The binder covers a largely hydrophobic surface on an Rrf2 family transcriptional regulator from Thermotogota, formed by helices near both ends of the target chain and a loop leading into the long late helix. The starting design is a 65-residue minibinder with two helices. Nothing here comes from the lab: structures and changes in binding alike are computed.

Target, possibly one domain of the protein: MGFTLKSEYALRMLIVLSKSYDEGKILSVNKILEKTGNSVPGEFAEKILAILRRRGIISTVRGRKGGYRLARPPEQITLADVIYSLEKPFIIFKDKNMCPENIKCVVEKVWNRVKEEVDRTLRSMTLRDLLEMLDEESIQS

Starting binder: MDFEEKLEDLKKSLKDFIKDEFKKAAKKLDPEDKKILKEILEEMIDFVEDIIDVLLKIIFPFRRN

Co-folded model of the target and the binder:
């Protein structure tokens, strides 16, 4: 529920693909898994990559050494783009603004604010930002 | 970019907001409705924490080692 193991695995693979994007390279599934340090099980990897492809976050390249790459630069892919392609986390009240009871109104008010703030924060963070923060972490410790 | 600070600020501000809204609404609720509201809002707090924990796990795995 919410941000599951799928989101974690997706972000780990997308970090790899973001680095390969900077190098102008495309990667096979096996190479992606190798570069994650085998932290993503192969069965999950293929399912997640298929979803990310359908959502336009990554693309395939046909040919002798076909593989995967980001569909656009990592600075143009937000964490919201990734997570929302894999999860449906933020639907409690569709088309409902009215409730006769204070509980329903309070729940809707609180959830809408939570959803709005989480969405805003995730949209403010890109795969490029994530890469840069990981580099800073390794330097500064 | 201060991802850790931004994430911690998000976590704190949303949890405080949820708790404050509970306190306001609880004043007008009977015990049964108060219990139900508390359970729902605690699930929202858990959701916020789960988001932050996943992101921090990805960003700071190397910080601990």
């Amino acid at each position: 529920m919410g941000f599951t193991l799928k989101s974690e695995y997706a972000l780990r693979m997308l970090i790899v693909l973001s680095k390969s994007y900077d190098e102008g390279k495309i990667l096979s599934v096996n190479k992606i898994l190798e570069k994650t340090g085998n932290s993503v099980p192969g069965e999950f990897a293929e399912k997640i990559l298929a979803i990310l492809r359908r959502r336009g976050i990554i693309s395939t390249v046909r040919g002798r050494k076909g593989g995967y790459r980001l569909a656009r630069p990592p600075e143009q892919i937000t964490l919201a783009d990734v997570i929302y392609s894999l999860e449906k986390p933020f639907i409690i009240f569709k088309d409902k603004n009215m409730c006769p009871e204070n509980i329903k109104c309070v729940v809707e008010k609180v959830w809408n604010r939570v959803k709005e703030e989480v969405d805003r924060t995730l949209r403010s963070m890109t795969l490029r930002d994530l890469l840069e923060m990981l580099d800073e972490e390794s330097i500064q410790s | 970019m201060d991802f850790e600070e931004k994430l911690e600020d998000l976590k704190k501000s949303l949890k405080d907001f949820i708790k404050d809204e509970f306190k306001k609404a609880a004043k007008k609720l009977d015990p049964e409705d108060k219990k139900i509201l508390k359970e729902i809002l605690e699930e929202m707090i858990d959701f916020v924490e789960d988001i932050i924990d996943v992101l921090l796990k990805i960003i700071f795995p190397f910080r601990r080692n």

Each mutant is made from, and compared with, the best design so far, called the incumbent. Replaced residues are always the binder's, and the residues they touch are the target's.

## Mutant 1

Q: What does L14→K + I18→H + I51→V + K57→E do? L14 lies against target E117, I18 against V110 and V114, and I51 against F3 and V118, while K57 forms a salt bridge with E8.

A: Predicted binding is sharply reduced, so the starting design stays. K14 and H18 make no lasting contact, V51 meets target F3 and L122, and E57 sits near the like-charged E8. Lost packing and repulsion may both contribute.

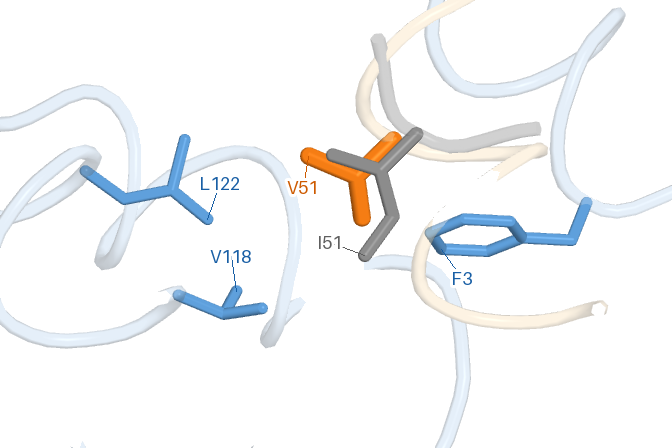
I51→V beside target F3, V118 and L122, with the old side chain gray, the new one orange and target residues blue. Each close-up shows one of several predicted models, with close polar atoms joined by dashes; some don't hold up in repeat predictions, and the text doesn't count them.

## Mutant 2

Q: How does L37→A + F47→A + I52→V + F60→E fare? L37 touches target I103 and V106, F47 touches F3, W111 and V114, F60 touches E137, and I52 has no regular partner.

A: Predicted binding is essentially unchanged, and nothing is kept. A37 retains only I103 and A47 only W111, while V52 and E60 hold no contact. The binder shifts, and new packing, including its V48 on target V114, may compensate.

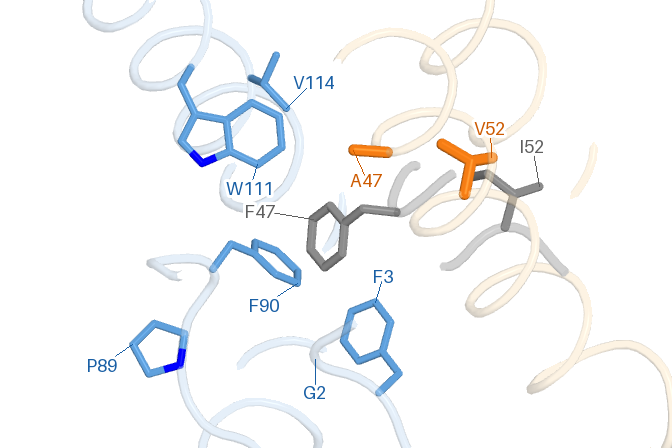
F47→A and I52→V with target F3, F90, W111 and V114.

## Mutant 3

Q: What about F3→P + M44→L + F47→A + F62→I? Binder F3 rests on target M125 and M133, M44 on V110 and W111, and F47 on F3, W111 and V114. F62 is free.

A: This mutant comes out ahead in the prediction and becomes the incumbent, carrying all four replacements forward. P3 adds target D129 and L130 to the old partners, L44 and A47 touch W111, and I62 stays free. The binder shifts, and its K6 hydrogen-bonds to the backbone of target S124. Better seating at this end may explain the gain, though no single replacement can be credited.

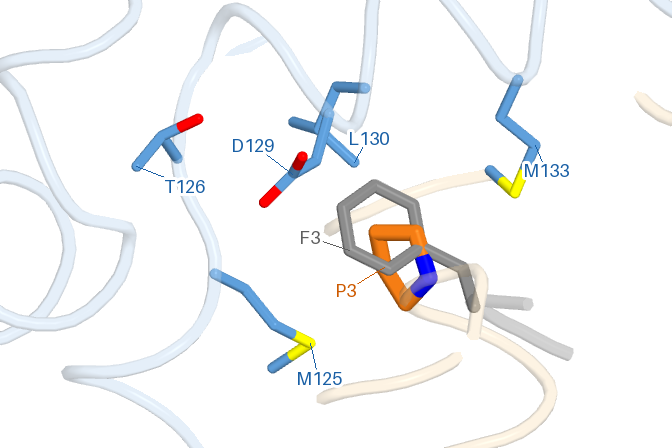
F3→P among target M125, D129, L130 and M133.

## Mutant 4

Q: What follows from L7→E + I18→F + I52→V + K57→R? L7 contacts target M125, and I18 contacts V110 and V114. I52 grazes V118, and K57 grazes E8.

A: The mutant is far less likely to bind, by the model, and is dropped. Its placement is too uncertain to read contacts from. A charge beside M125 or crowding at position 18 are possible causes.

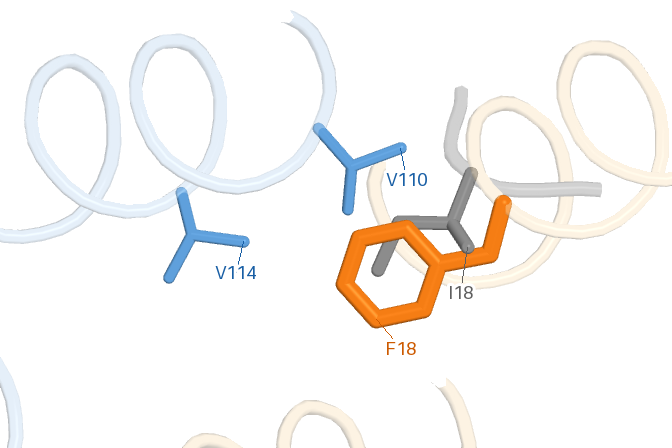
I18→F with target V110 and V114.

## Mutant 5

Q: V54 sits against target T4. What does V54→F change?

A: Predicted binding stays level, and the incumbent remains. F54 still meets T4, so the larger ring seems to find nothing extra.

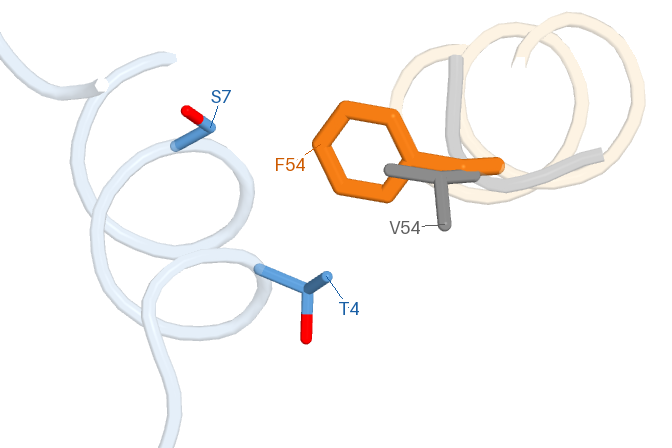
V54→F near target T4 and S7.

## Mutant 6

Q: How does L10→V + L44→S + L55→K + I58→L compare? L10 covers target E117, V118 and T121, L44 meets W111, L55 meets L122, and I58 spans S7, E8 and L11.

A: It scores below the incumbent and is set aside. V10, S44 and L58 only brush the target, and K55 turns to target F3, T4 and F90. Thinner hydrophobic packing is a plausible cause.

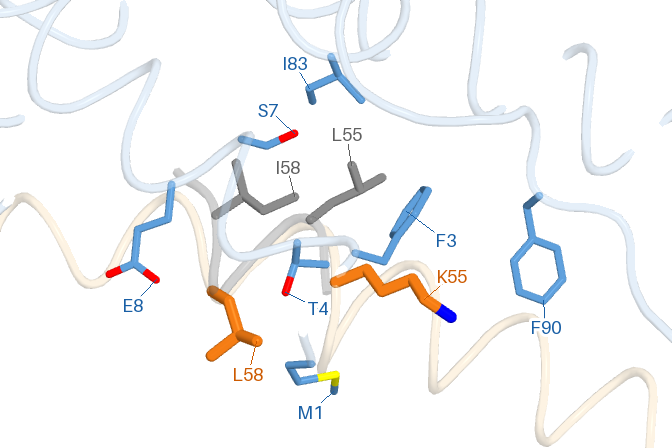
I58→L and L55→K with target F3, T4, E8 and F90.

## Mutant 7

Q: What comes of L10→F + F17→L + K57→F + I62→L? L10 lies on target E117, V118 and T121, and F17 on V110 and R113. K57 skims E8, and I62 is free.

A: The set is predicted to impair binding severely and is discarded. F10 keeps the same partners, L17 trades V110 for E117, F57 holds no contact, and L62 reaches L134. Binder E21 switches its salt bridge from target K109 to R113. These contacts do not clearly explain so large a drop.

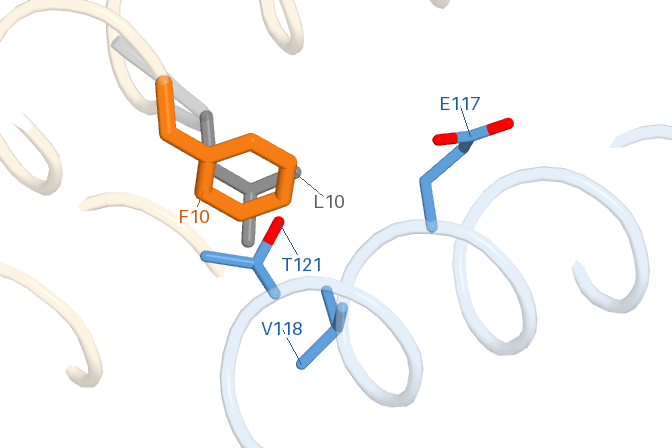
L10→F against target E117, V118 and T121.

## Mutant 8

Q: F60 has no stable partner in the incumbent. What does F60→L do?

A: The prediction hardly moves, and F60 stays. L60 is equally unengaged, suggesting that this position matters little to the interface.

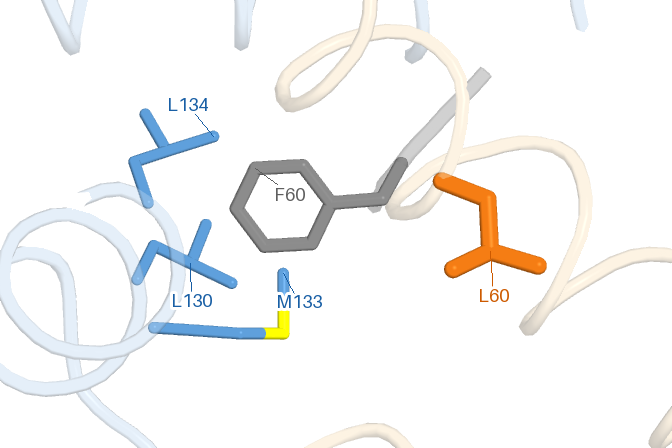
F60→L with target L130, M133 and L134.

## Mutant 9

Q: L10 packs against target E117, V118 and T121. What happens with L10→A alone?

A: It comes out behind in the prediction, so leucine stays. A10 loses V118 and scarcely reaches the other two. Leucine probably supplies useful nonpolar coverage of this helix face.

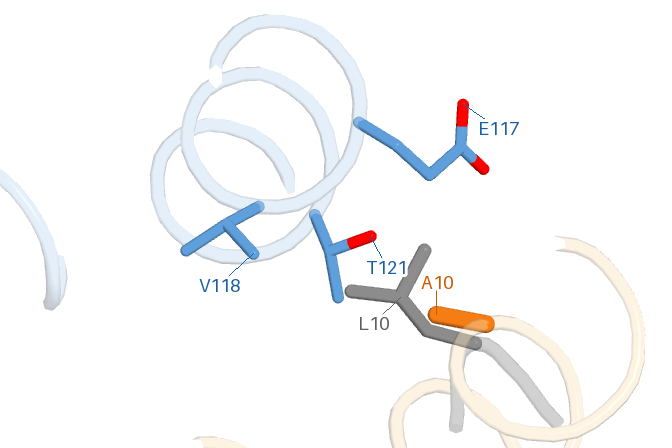
L10→A facing target E117, V118 and T121.

## Mutant 10

Q: How does D2→E + L29→V + L37→E + R63→K perform? D2 touches target M133 and L37 touches I103, while L29 brushes N102 and I103, and R63 brushes E137.

A: Predicted binding is about the same, and none is adopted. E37 keeps I103 and hydrogen-bonds to N102, and K63 settles on M133 and L134, but E2 loosens and V29 loses touch. Gains and losses at the edges may cancel.

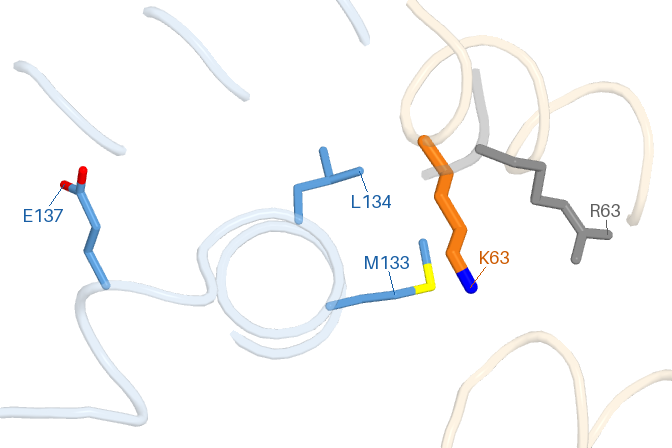
R63→K near target M133, L134 and E137.

## Mutant 11

Q: What is the effect of A25→I + L44→F + K57→L + P61→E? A25 meets target V106 and L44 meets W111. K57 lightly touches E8, and P61 lightly touches R12.

A: It scores alongside the incumbent, which stays. I25 keeps V106, F44 adds V107, and L57 is free. E61 makes a backbone hydrogen bond to R12 but approaches the like-charged E8, perhaps offsetting any gain.

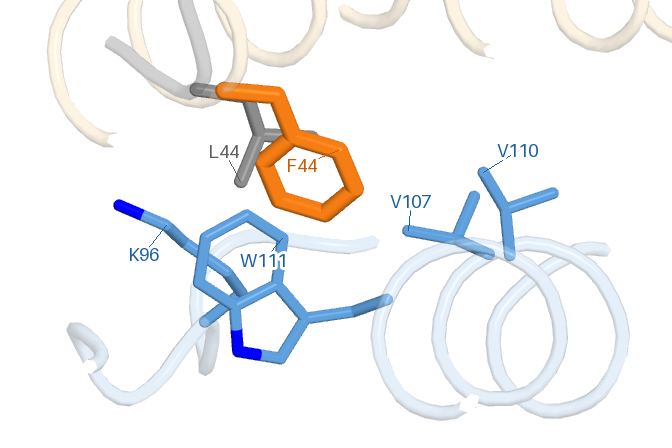
L44→F with target V107, V110 and W111.

## Mutant 12

Q: Where does K6→E + L10→E + I51→V + L55→F lead? K6 hydrogen-bonds to target S124 and touches M125. L10 covers E117, V118 and T121, I51 contacts I92, F93 and W111, and L55 contacts L122.

A: Predicted binding is greatly reduced, and the mutant is dropped. The binder shifts, E6 disengages, and E10 and V51 keep only glancing contacts. F55 reaches L79 and I83 as well as L122, but any benefit is probably swamped by those losses.

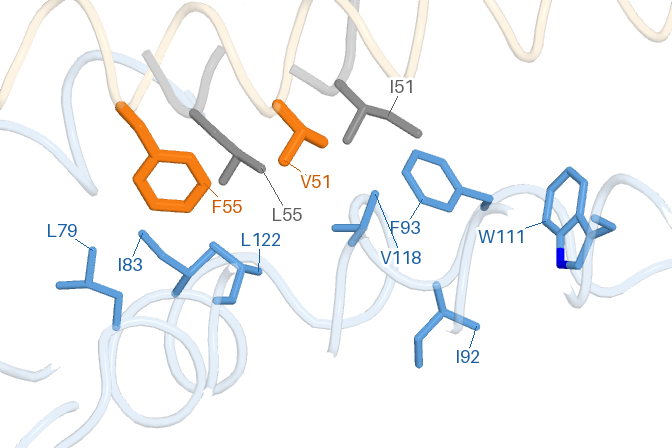
I51→V and L55→F with target L79, I83, W111, V118 and L122.

## Mutant 13

Q: L55 rests on target L122. What does L55→Y do on its own?

A: Predicted binding is improved, and Y55 joins the incumbent. Tyrosine keeps L122 and adds I83, so its ring likely fills this hydrophobic site more fully. Phenylalanine also reached both, but the replacements accompanying it prevent a fair comparison.

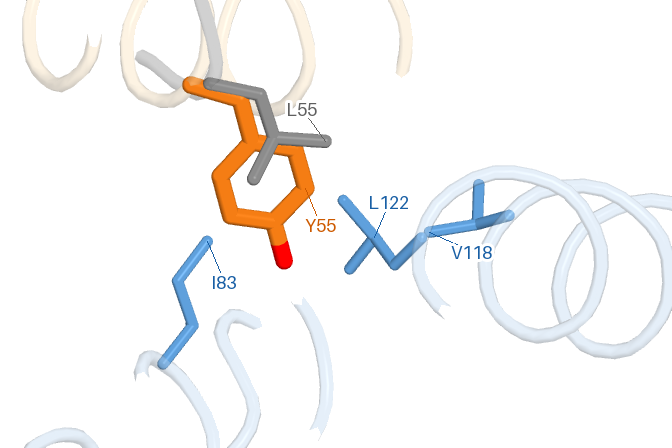
L55→Y beside target I83, V118 and L122.

## Mutant 14

Q: D33 touches and hydrogen-bonds to target N102. How does D33→V fare?

A: Predicted binding is effectively unchanged, and D33 stays. V33 merely grazes N102 and I103, so the hydrogen bond appears dispensable.

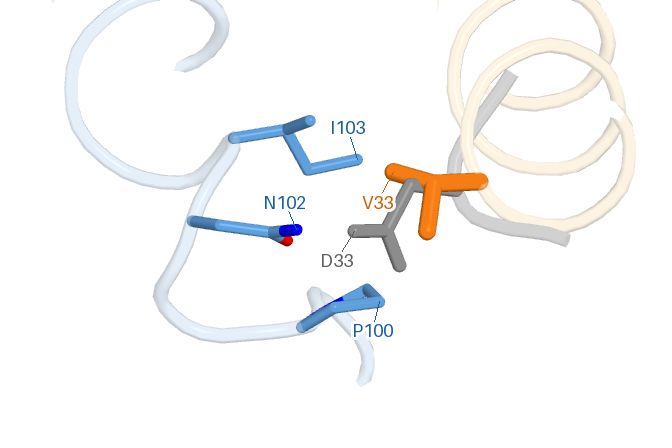
D33→V near target P100, N102 and I103.

## Mutant 15

Q: What results from L10→M + A25→Q + Y55→Q + N65→S? L10 lies on target E117, V118 and T121, A25 on V106, and Y55 on I83 and L122. N65 is free.

A: The mutant falls far behind in the prediction and is not kept. M10 retains V118 and T121, Q25 retains V106, and neither Q55 nor S65 holds a contact. Losing the ring at 55 is a likely cause, though it is not isolated here.

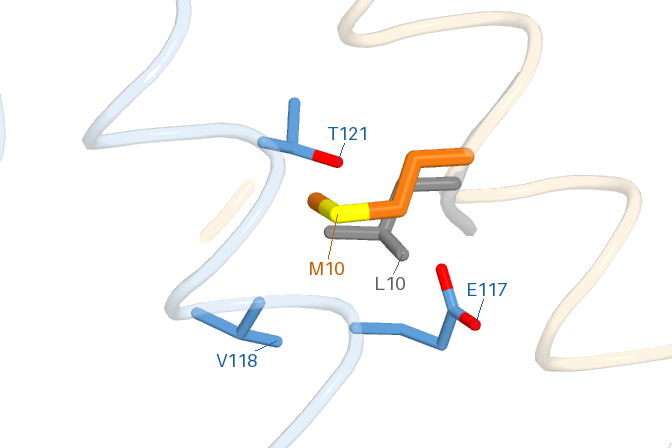
L10→M with target E117, V118 and T121.

## Mutant 16

Q: Y55 lies against target I83 and L122. What does Y55→A change?

A: It is predicted to impair binding heavily, so tyrosine stays. A55 hardly reaches either residue, and binder K6 loses its hydrogen bond to the backbone of target S124. The ring probably both fills the site and helps seat the binder.

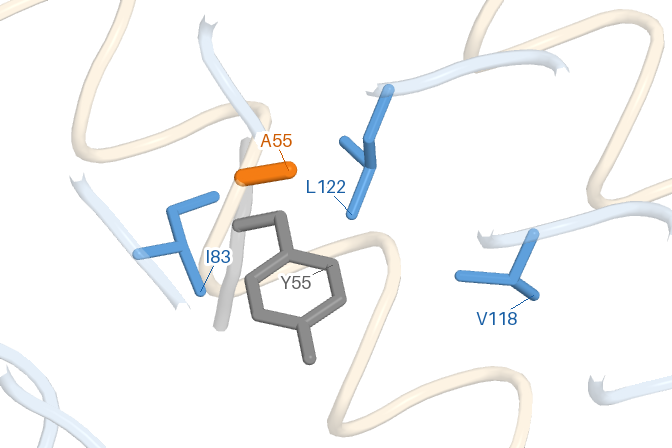
Y55→A opposite target I83, V118 and L122.

## What the target wants

The best design is mutant 13, carrying F3→P + M44→L + F47→A + F62→I + L55→Y. Its modelled interface is confident, and it scores far above the start.

Final binder: MDPEEKLEDLKKSLKDFIKDEFKKAAKKLDPEDKKILKEILEELIDAVEDIIDVYLKIIFPIRRN

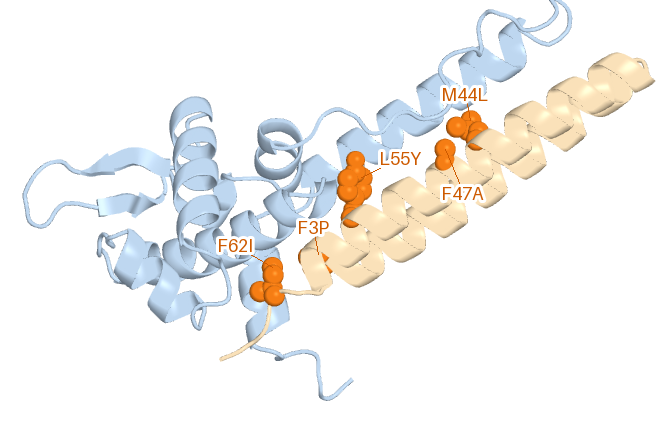
The whole final complex, with the target pale blue, the binder pale orange and side chains that differ from the start as orange spheres.

The predictions most clearly favor tyrosine at binder position 55, against target I83 and L122, and leucine at 10, across target E117, V118 and T121. Alanine at either position reduces predicted binding.

Evidence from combined replacements is less direct. It favors keeping binder P3 by target M125 and M133, K6 by S124, and E21 paired with K109. It also favors hydrophobic side chains at binder 7, 14, 17, 18, 44, 51 and 58, continuing the nonpolar face. Binder positions 33, 54 and 60 each tolerate the replacement tried, with no predicted gain.

The model argues against shrinking the side chains at 10 and 55 and, more tentatively, against putting polar or charged groups on that nonpolar face or an acid at binder 57, beside target E8.